# Substitutions in a minibinder against a TonB domain protein

The target is a bacterial TonB C-terminal domain-containing protein.

Target sequence: MHLPGLVSLLLLSAPALAAEPAAQPPAPTSQAQDKAAFEAELQRNLEAIDKRVDSNTLLPCGNPPLRPVRISGEDLQFAPKRLARLYEDETTYMIRCTIKADGKATGCVMLKPGLGLDAKNVDTIKQWRFKPAMYKDTPVATTCTLFGALKPRPSN

Starting binder sequence: MSLLKKYPFGNPLQFPVQIVDEKGRLVIIEPDPFNGTVTIEVEGKEYKIPVTEEQMEKIFKNDVEAFLVFKPLVEEALKKYDKEQ

Computed backbone of the complex, before any changes:
Amino acid sequence: MHLPGLVSLLLLSAPALAAEPAAQPPAPTSQAQDKAAFEAELQRNLEAIDKRVDSNTLLPCGNPPLRPVRISGEDLQFAPKRLARLYEDETTYMIRCTIKADGKATGCVMLKPGLGLDAKNVDTIKQWRFKPAMYKDTPVATTCTLFGALKPRPSN
Amino acid sequence: MSLLKKYPFGNPLQFPVQIVDEKGRLVIIEPDPFNGTVTIEVEGKEYKIPVTEEQMEKIFKNDVEAFLVFKPLVEEALKKYDKEQ
């Protein structure tokens, strides 16, 4: 049984006089080729573990193609006394959290030396909600290292 | 003083990152910009490899440059791991 034939003699309209050709897409750069190779490597890594990916799966945050995004919750804020002990060019912090498949962050650890999580920032993190990482439309838990700006806590 | 200023909020590459080597082993990669190292973990064993400030800046510039820095570091860690087996 052959496939039903699709007769595709769609007539290409002859180009009108003076039609400017559509701009060609730019040729891939070496950086674009390297990006494609990197993305293919991540995809192969996900396929190597793909046999069982569900809401109990914990992945490194950089692997799933749809990474977690914070959708609500305030930025962390730090006491001015703590910030005053830093050099002026120290403007960021680094925190590692598990972002669960339900979008809540747990197990957060401050990675910037000399800076901890005070009780107010622990409470702030408890209020964070994320759109979780997604793999093939399945929410997955991820271990994420998150960066943020060192914002001073407002005076009351 | 560029490293601490240049880690943008919302860096598109999120860490850690996992790859699979040619033997099917899971290799986890995480930079530490505060100590100037990249941690490579394979089968529960960690290797902390020093990197230059230029390499660290590339890691946080974009995911392609980060990947290009990581490849030789992963190869170095896997060689050490294989010798220790």

Every structure and binding verdict here comes from computation, not measurement.

## The binder's loops and neighboring strands

What is M1K+F15M likely to do to binding? It is predicted to diminish it, so the starting design remains the incumbent, the best so far. Originally, binder M1 only grazes target D89, while binder F15 forms a backbone hydrogen bond with target T145. The new design cannot be placed reliably on the target, leaving the cause open.

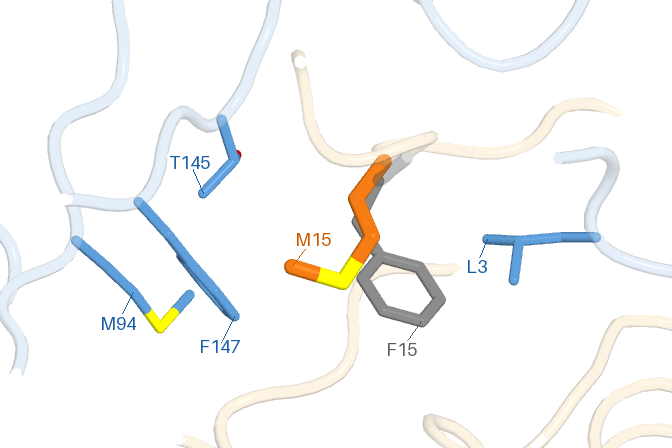
Binder F15M near target M94, T145 and F147, with the old side chain gray, the new one orange and target residues blue. Only one of the repeated predictions is pictured each time, with dashes for its possible hydrogen bonds; the text counts only contacts that most of the models share.

Is E30Q+F60W worth synthesizing for tighter binding? No, it is predicted to bind far worse. Binder E30 forms a salt bridge with target R96 and a hydrogen bond to target T145, and binder F60 rests against target F147. Glutamine lacks the charge for that bridge, and tryptophan needs more room than phenylalanine. Either could matter, but no trustworthy structure emerges to check.

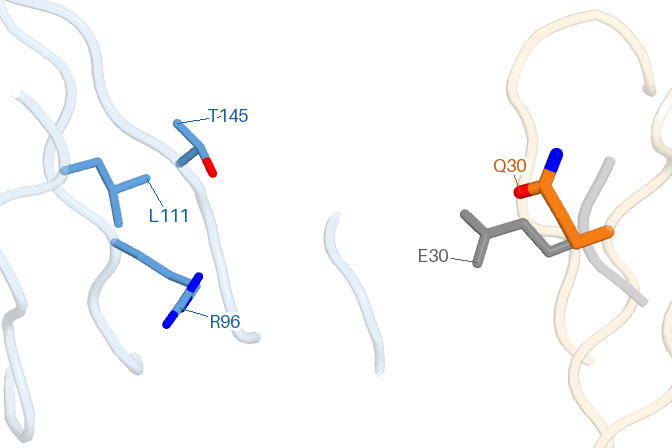
Binder E30Q with target R96, L111 and T145.

Should Q14P+I19L bind more tightly or more loosely than the incumbent? Far more tightly, by prediction, and both substitutions are carried forward. Binder Q14 lay against target C61 and R67 and bonded to the backbone of G62; proline keeps only the R67 contact. Binder L19 meets target E41, as isoleucine did.

The binder also shifts: its K5 leaves target D89, its L4 meets target F147, and its G10 and N11 hydrogen-bond to the backbones of target F147 and R70, respectively. Proline may stiffen the loop in a useful shape, though its effect cannot be separated from leucine's.

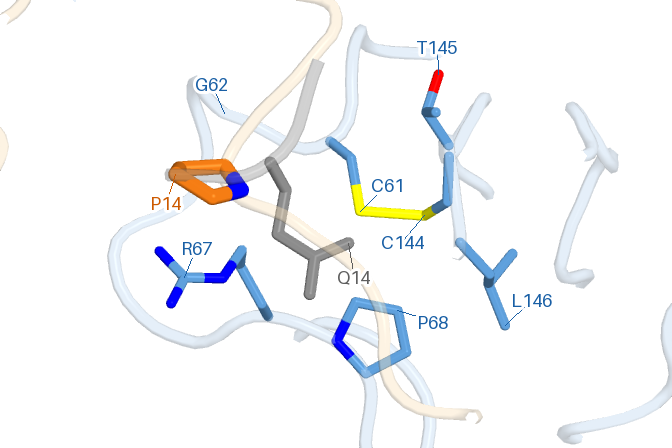
Binder Q14P with target C61, G62 and R67.

After Y7I+P14W, is the binder expected to attach better? No, far less well. In the new incumbent, binder Y7 has no lasting target contact and binder P14 leans on target R67. With both replaced, the binding arrangement is uncertain. Losing proline's rigidity may hurt, and tyrosine could be supporting the binder's own shape.

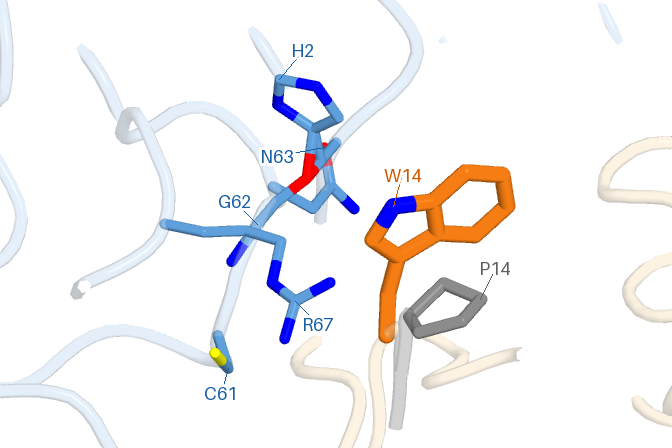
Binder P14W with target C61, G62, N63 and R67.

Does F9H+P16L hold the target more tightly? Seemingly not; its predicted grip loosens greatly. Binder F9 nestles against target T92, F147, G148 and A149, whereas the more polar histidine only skims the surface. Binder P16 fits against target P60, T143 and C144, with backbone bonds to C61 and G62; leucine instead meets target F38 and N63. The binder moves, and its F15 loses the bond to target T145, suggesting that the pair unseats the loop.

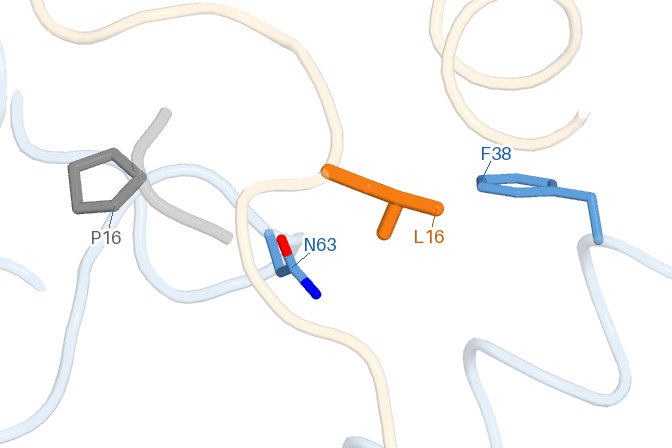
Binder P16L with target F38 and N63, the old binder overlaid on the new pose.

How is N11V+L13W likely to affect binding? It is predicted to weaken it. Valine has no polar side chain to keep binder N11's hydrogen bond to the backbone of target R70. At binder position 13, tryptophan retains leucine's packing against target T145 and F147 and adds M94, but loses the backbone bond to T145. Binder P12 also leaves target F130. The added bulk apparently fails to repay these losses.

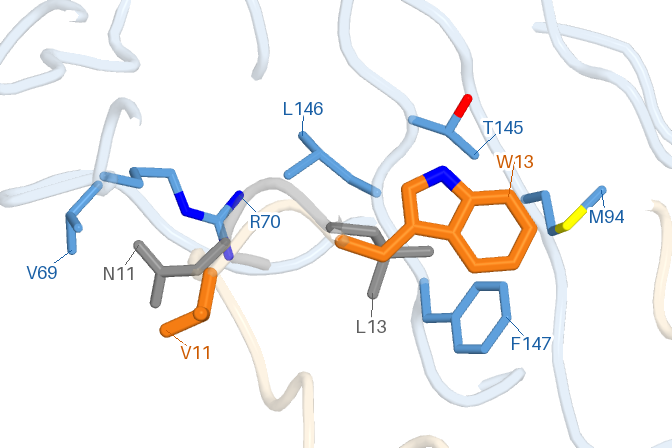
Binder L13W and N11V with target R70, M94, T145 and F147.

Would G10E+P14W be worth making for a tighter hold? No, it is expected to bind worse. Binder W14 reaches beyond proline's partner, target R67, to C61, C144 and L146. However, binder E10 loses glycine's backbone bond to target F147. As the binder repositions, its F9 leaves target G148 and A149 and its N11 releases target R70. Gains elsewhere, at target R52 and D34, do not seem to compensate.

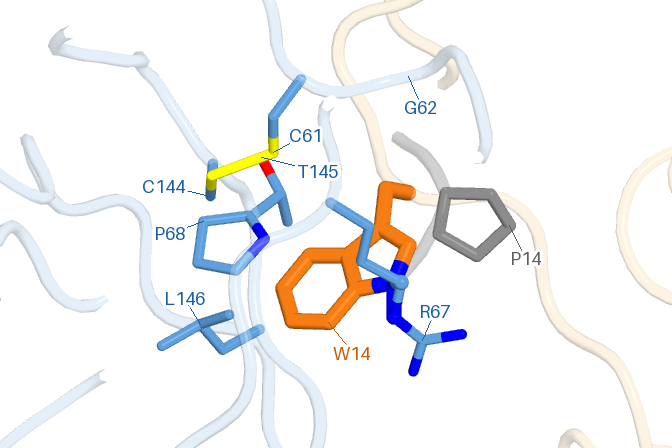
Binder P14W with target C61, R67, C144 and L146.

## Around target M94 and F147

Would F9V+F34A bind more tightly or more loosely than the incumbent? More loosely, the prediction says. Of binder F9's target partners, valine keeps only G148. Binder F34 covers target T92, Y93, M94, K112 and P113, whereas alanine makes no consistent contact. Shrinking both aromatic side chains probably sacrifices too much buried surface, despite a new salt bridge from binder D63 to target R67.

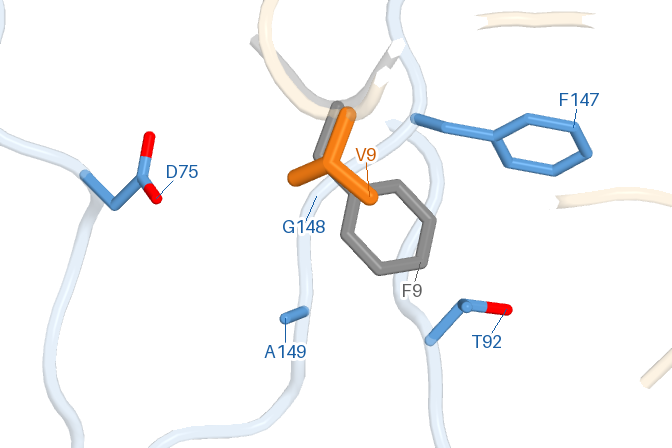
Binder F9V with target T92, F147, G148 and A149.

Does the binder attach better after F15E+F34R? No, its computed attachment is far poorer. Binder F15 had bonded to the backbone of target T145, and binder F34 had covered the patch around target M94. Burying charges at these positions could be costly, especially arginine beside target K112. That remains an inference, since the new complex has no dependable model.

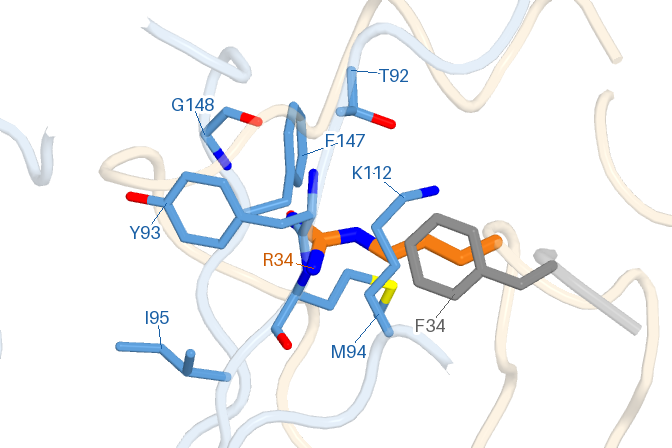
Binder F34R, overlaid on the earlier design's pose, with target Y93, M94 and K112.

Does Y7I+P12F grip the target more firmly? Apparently not; its modelled hold is much weaker. Binder I7 gains a contact with target F147 that tyrosine lacked. Binder P12 sits among target C61, P68, F130, C144 and L146, and phenylalanine trades C61 for I99. Meanwhile binder N11, P16 and P33 lose contacts with target R70, T143 and M94, respectively. Accommodating the larger ring may disturb its neighbors, though Y7I could also contribute.

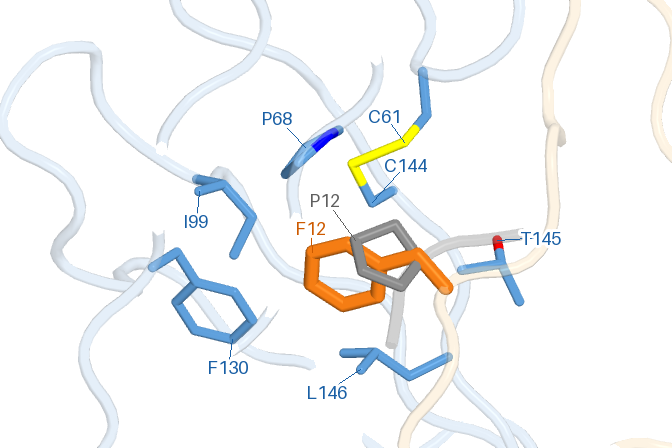
Binder P12F with target P68, I99, F130, C144 and L146.

What should G10L+N11K do to binding? It is predicted to reduce it sharply. Binder G10 and N11 hydrogen-bond to the backbones of target F147 and R70, and where their replacements sit is unresolved. Glycine and asparagine adopt backbone angles that most residues find awkward, so the loop may struggle to keep its shape without them.

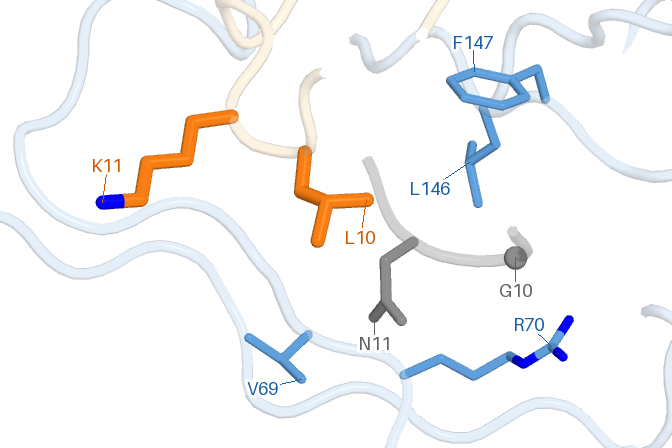
Binder N11K and G10L, overlaid on the earlier design's pose, with target R70 and F147.

Is L19A+F34Y worth synthesizing for higher affinity? Probably not; predicted binding is about unchanged, and the incumbent stays. Binder A19 gives up leucine's contact with target E41 and merely brushes target N45. Binder Y34 keeps most of phenylalanine's patch, exchanging target T92 for L111 and adding a hydrogen bond to the backbone of M94. Binder V64 also gains target D34 and K35. Both substitutions may be harmless, or a gain may offset a loss.

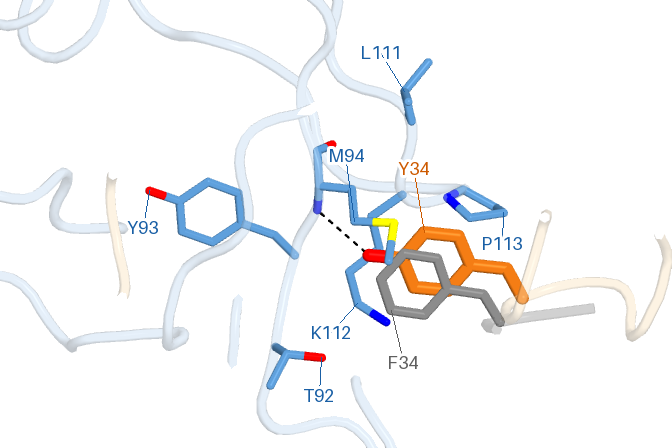
Binder F34Y with target Y93, M94, L111, K112 and P113.

Is N11P+L13G a tighter or a looser binder than the incumbent? A far looser one, as computed. Binder P11 loses asparagine's bond to target R70. Binder G13 gives up leucine's backbone bond to target T145 and its packing against T145 and F147. The binder slides, drawing its P12 away from target C61, P68 and F130. Stiffening one position while freeing another plausibly misshapes the loop between them.

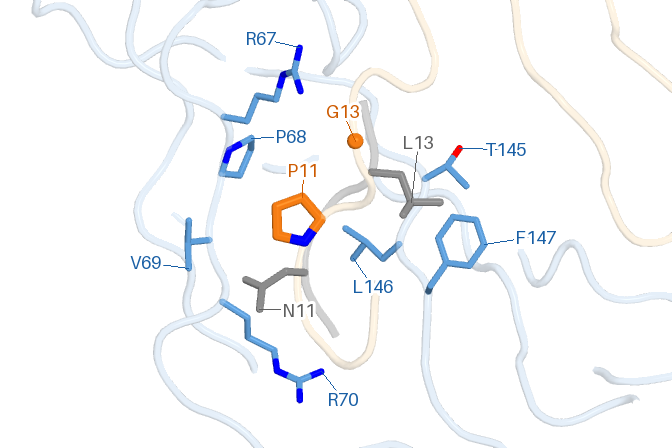
Binder N11P and L13G with target R67, R70, T145 and F147.

With N11W+P31I, does the binder attach better than before? No, it is predicted to attach much less well. Binder N11 had bonded to target R70, while binder P31, in the second strand, had scarcely reached target M94. Tryptophan may fit the loop poorly, but without a credible placement the contacts cannot explain the result.

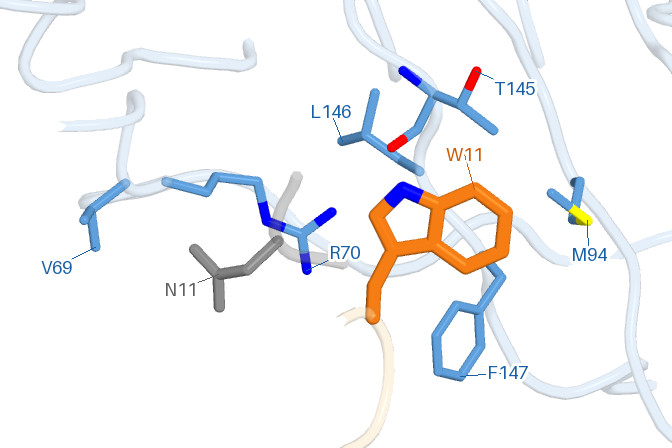
Binder N11W, overlaid on the earlier design's pose, with target V69, R70 and F147.

## Target P60 and the nearby helical surface

Does P16T+V17S hold on more tightly? Seemingly not; its computed grip slackens greatly. Binder T16 loses proline's packing and its backbone bonds to target C61 and G62, only grazing target F38 and N63. Binder S17 replaces valine's contact with target G62 by a hydrogen bond to the backbone of C61. The displaced binder gains contacts through its D63 and V64, but its F15 releases target T145. The resemblance to the design containing P16L suggests that proline helps seat this segment.

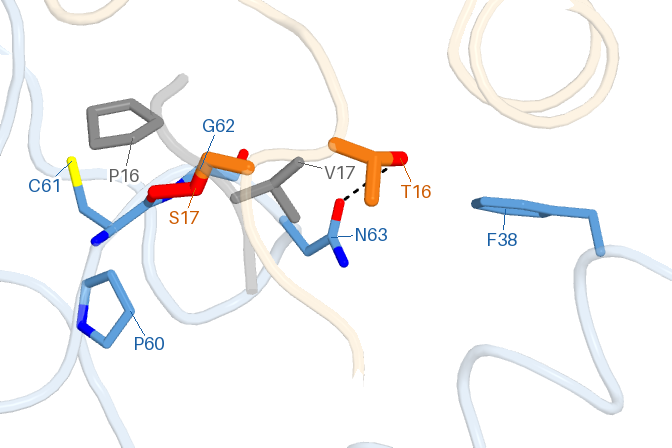
Binder P16T and V17S with target F38, P60, C61, G62 and N63, the old binder overlaid on the new pose.

What is L13P+Q18L likely to do to binding? It is predicted to enhance it, and this design becomes the incumbent. Binder L18 keeps glutamine's contact with target P60 and its backbone bond to target N63, adding packing against target I49 and a backbone bond to target N45. Leucine plausibly suits the nonpolar surface of I49 and P60.

Binder P13, which has no backbone hydrogen to donate, loses leucine's bond to target T145 and touches the target only lightly. As the binder resettles, its K5, P14 and F15 gain target D89, C61 and F147, respectively, while its L4, G10 and N11 lose contacts. Neither substitution can claim the improvement alone.

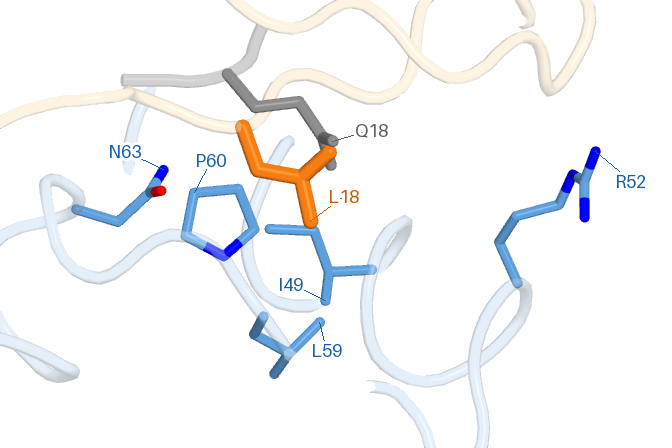
Binder Q18L with target I49, P60 and N63.

Does P31L+L68H merit synthesis if tighter binding is the goal? No, it is expected to bind worse. Binder L31 loses proline's faint contact with target M94. In the binder's second helix, H68 keeps leucine's contact with target D34 and adds a hydrogen bond to its backbone. Yet the binder shifts, its P14 leaving target C61 and R67 and its F15 losing the bond to target T145. These distant losses may outweigh the local gain.

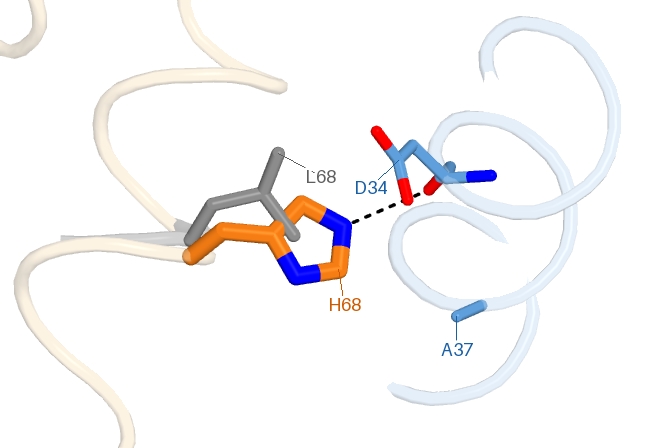
Binder L68H with target D34 and A37, the old binder overlaid on the new pose.

## The whole interface

The best design overall carries L13P+Q14P+Q18L+I19L and is predicted, with a confidently modelled interface, to bind far better than the start.

Its sequence: MSLLKKYPFGNPPPFPVLLVDEKGRLVIIEPDPFNGTVTIEVEGKEYKIPVTEEQMEKIFKNDVEAFLVFKPLVEEALKKYDKEQ

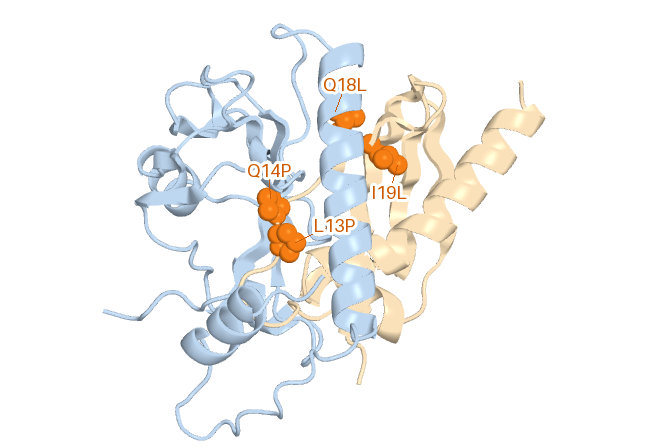
The final complex, with the target pale blue, the binder pale orange and side chains that differ from the start as orange spheres.

The predictions favor a proline-rich binder loop leading into a nonpolar strand. In the loop, binder P12 and F15 lie against target F147, binder P14 against target C61 and R67, and binder P16 against target P60. Backbone bonds join binder F15 and P16 to target T145 and G62. In the strand, binder L18 and V20 cover target I49 while their backbones bond to target N45, where binder L19 also rests.

They also favor an aromatic ring at binder position 34, phenylalanine or possibly tyrosine, for the patch around target M94. The best design keeps an acidic binder E30 opposite target R96, binder F60 against target F147, and nonpolar binder V64, F67 and L68 along the target helix from D34 to E41.

Because the substitutions come in pairs, advice on any single position is an inference. Still, the predictions disfavor designs that replace binder P12, P14 or P16, alter its G10 or N11, or trade its interface phenylalanines for small or charged residues. They give little reason to pursue an extra contact at the cost of dislodging the loop.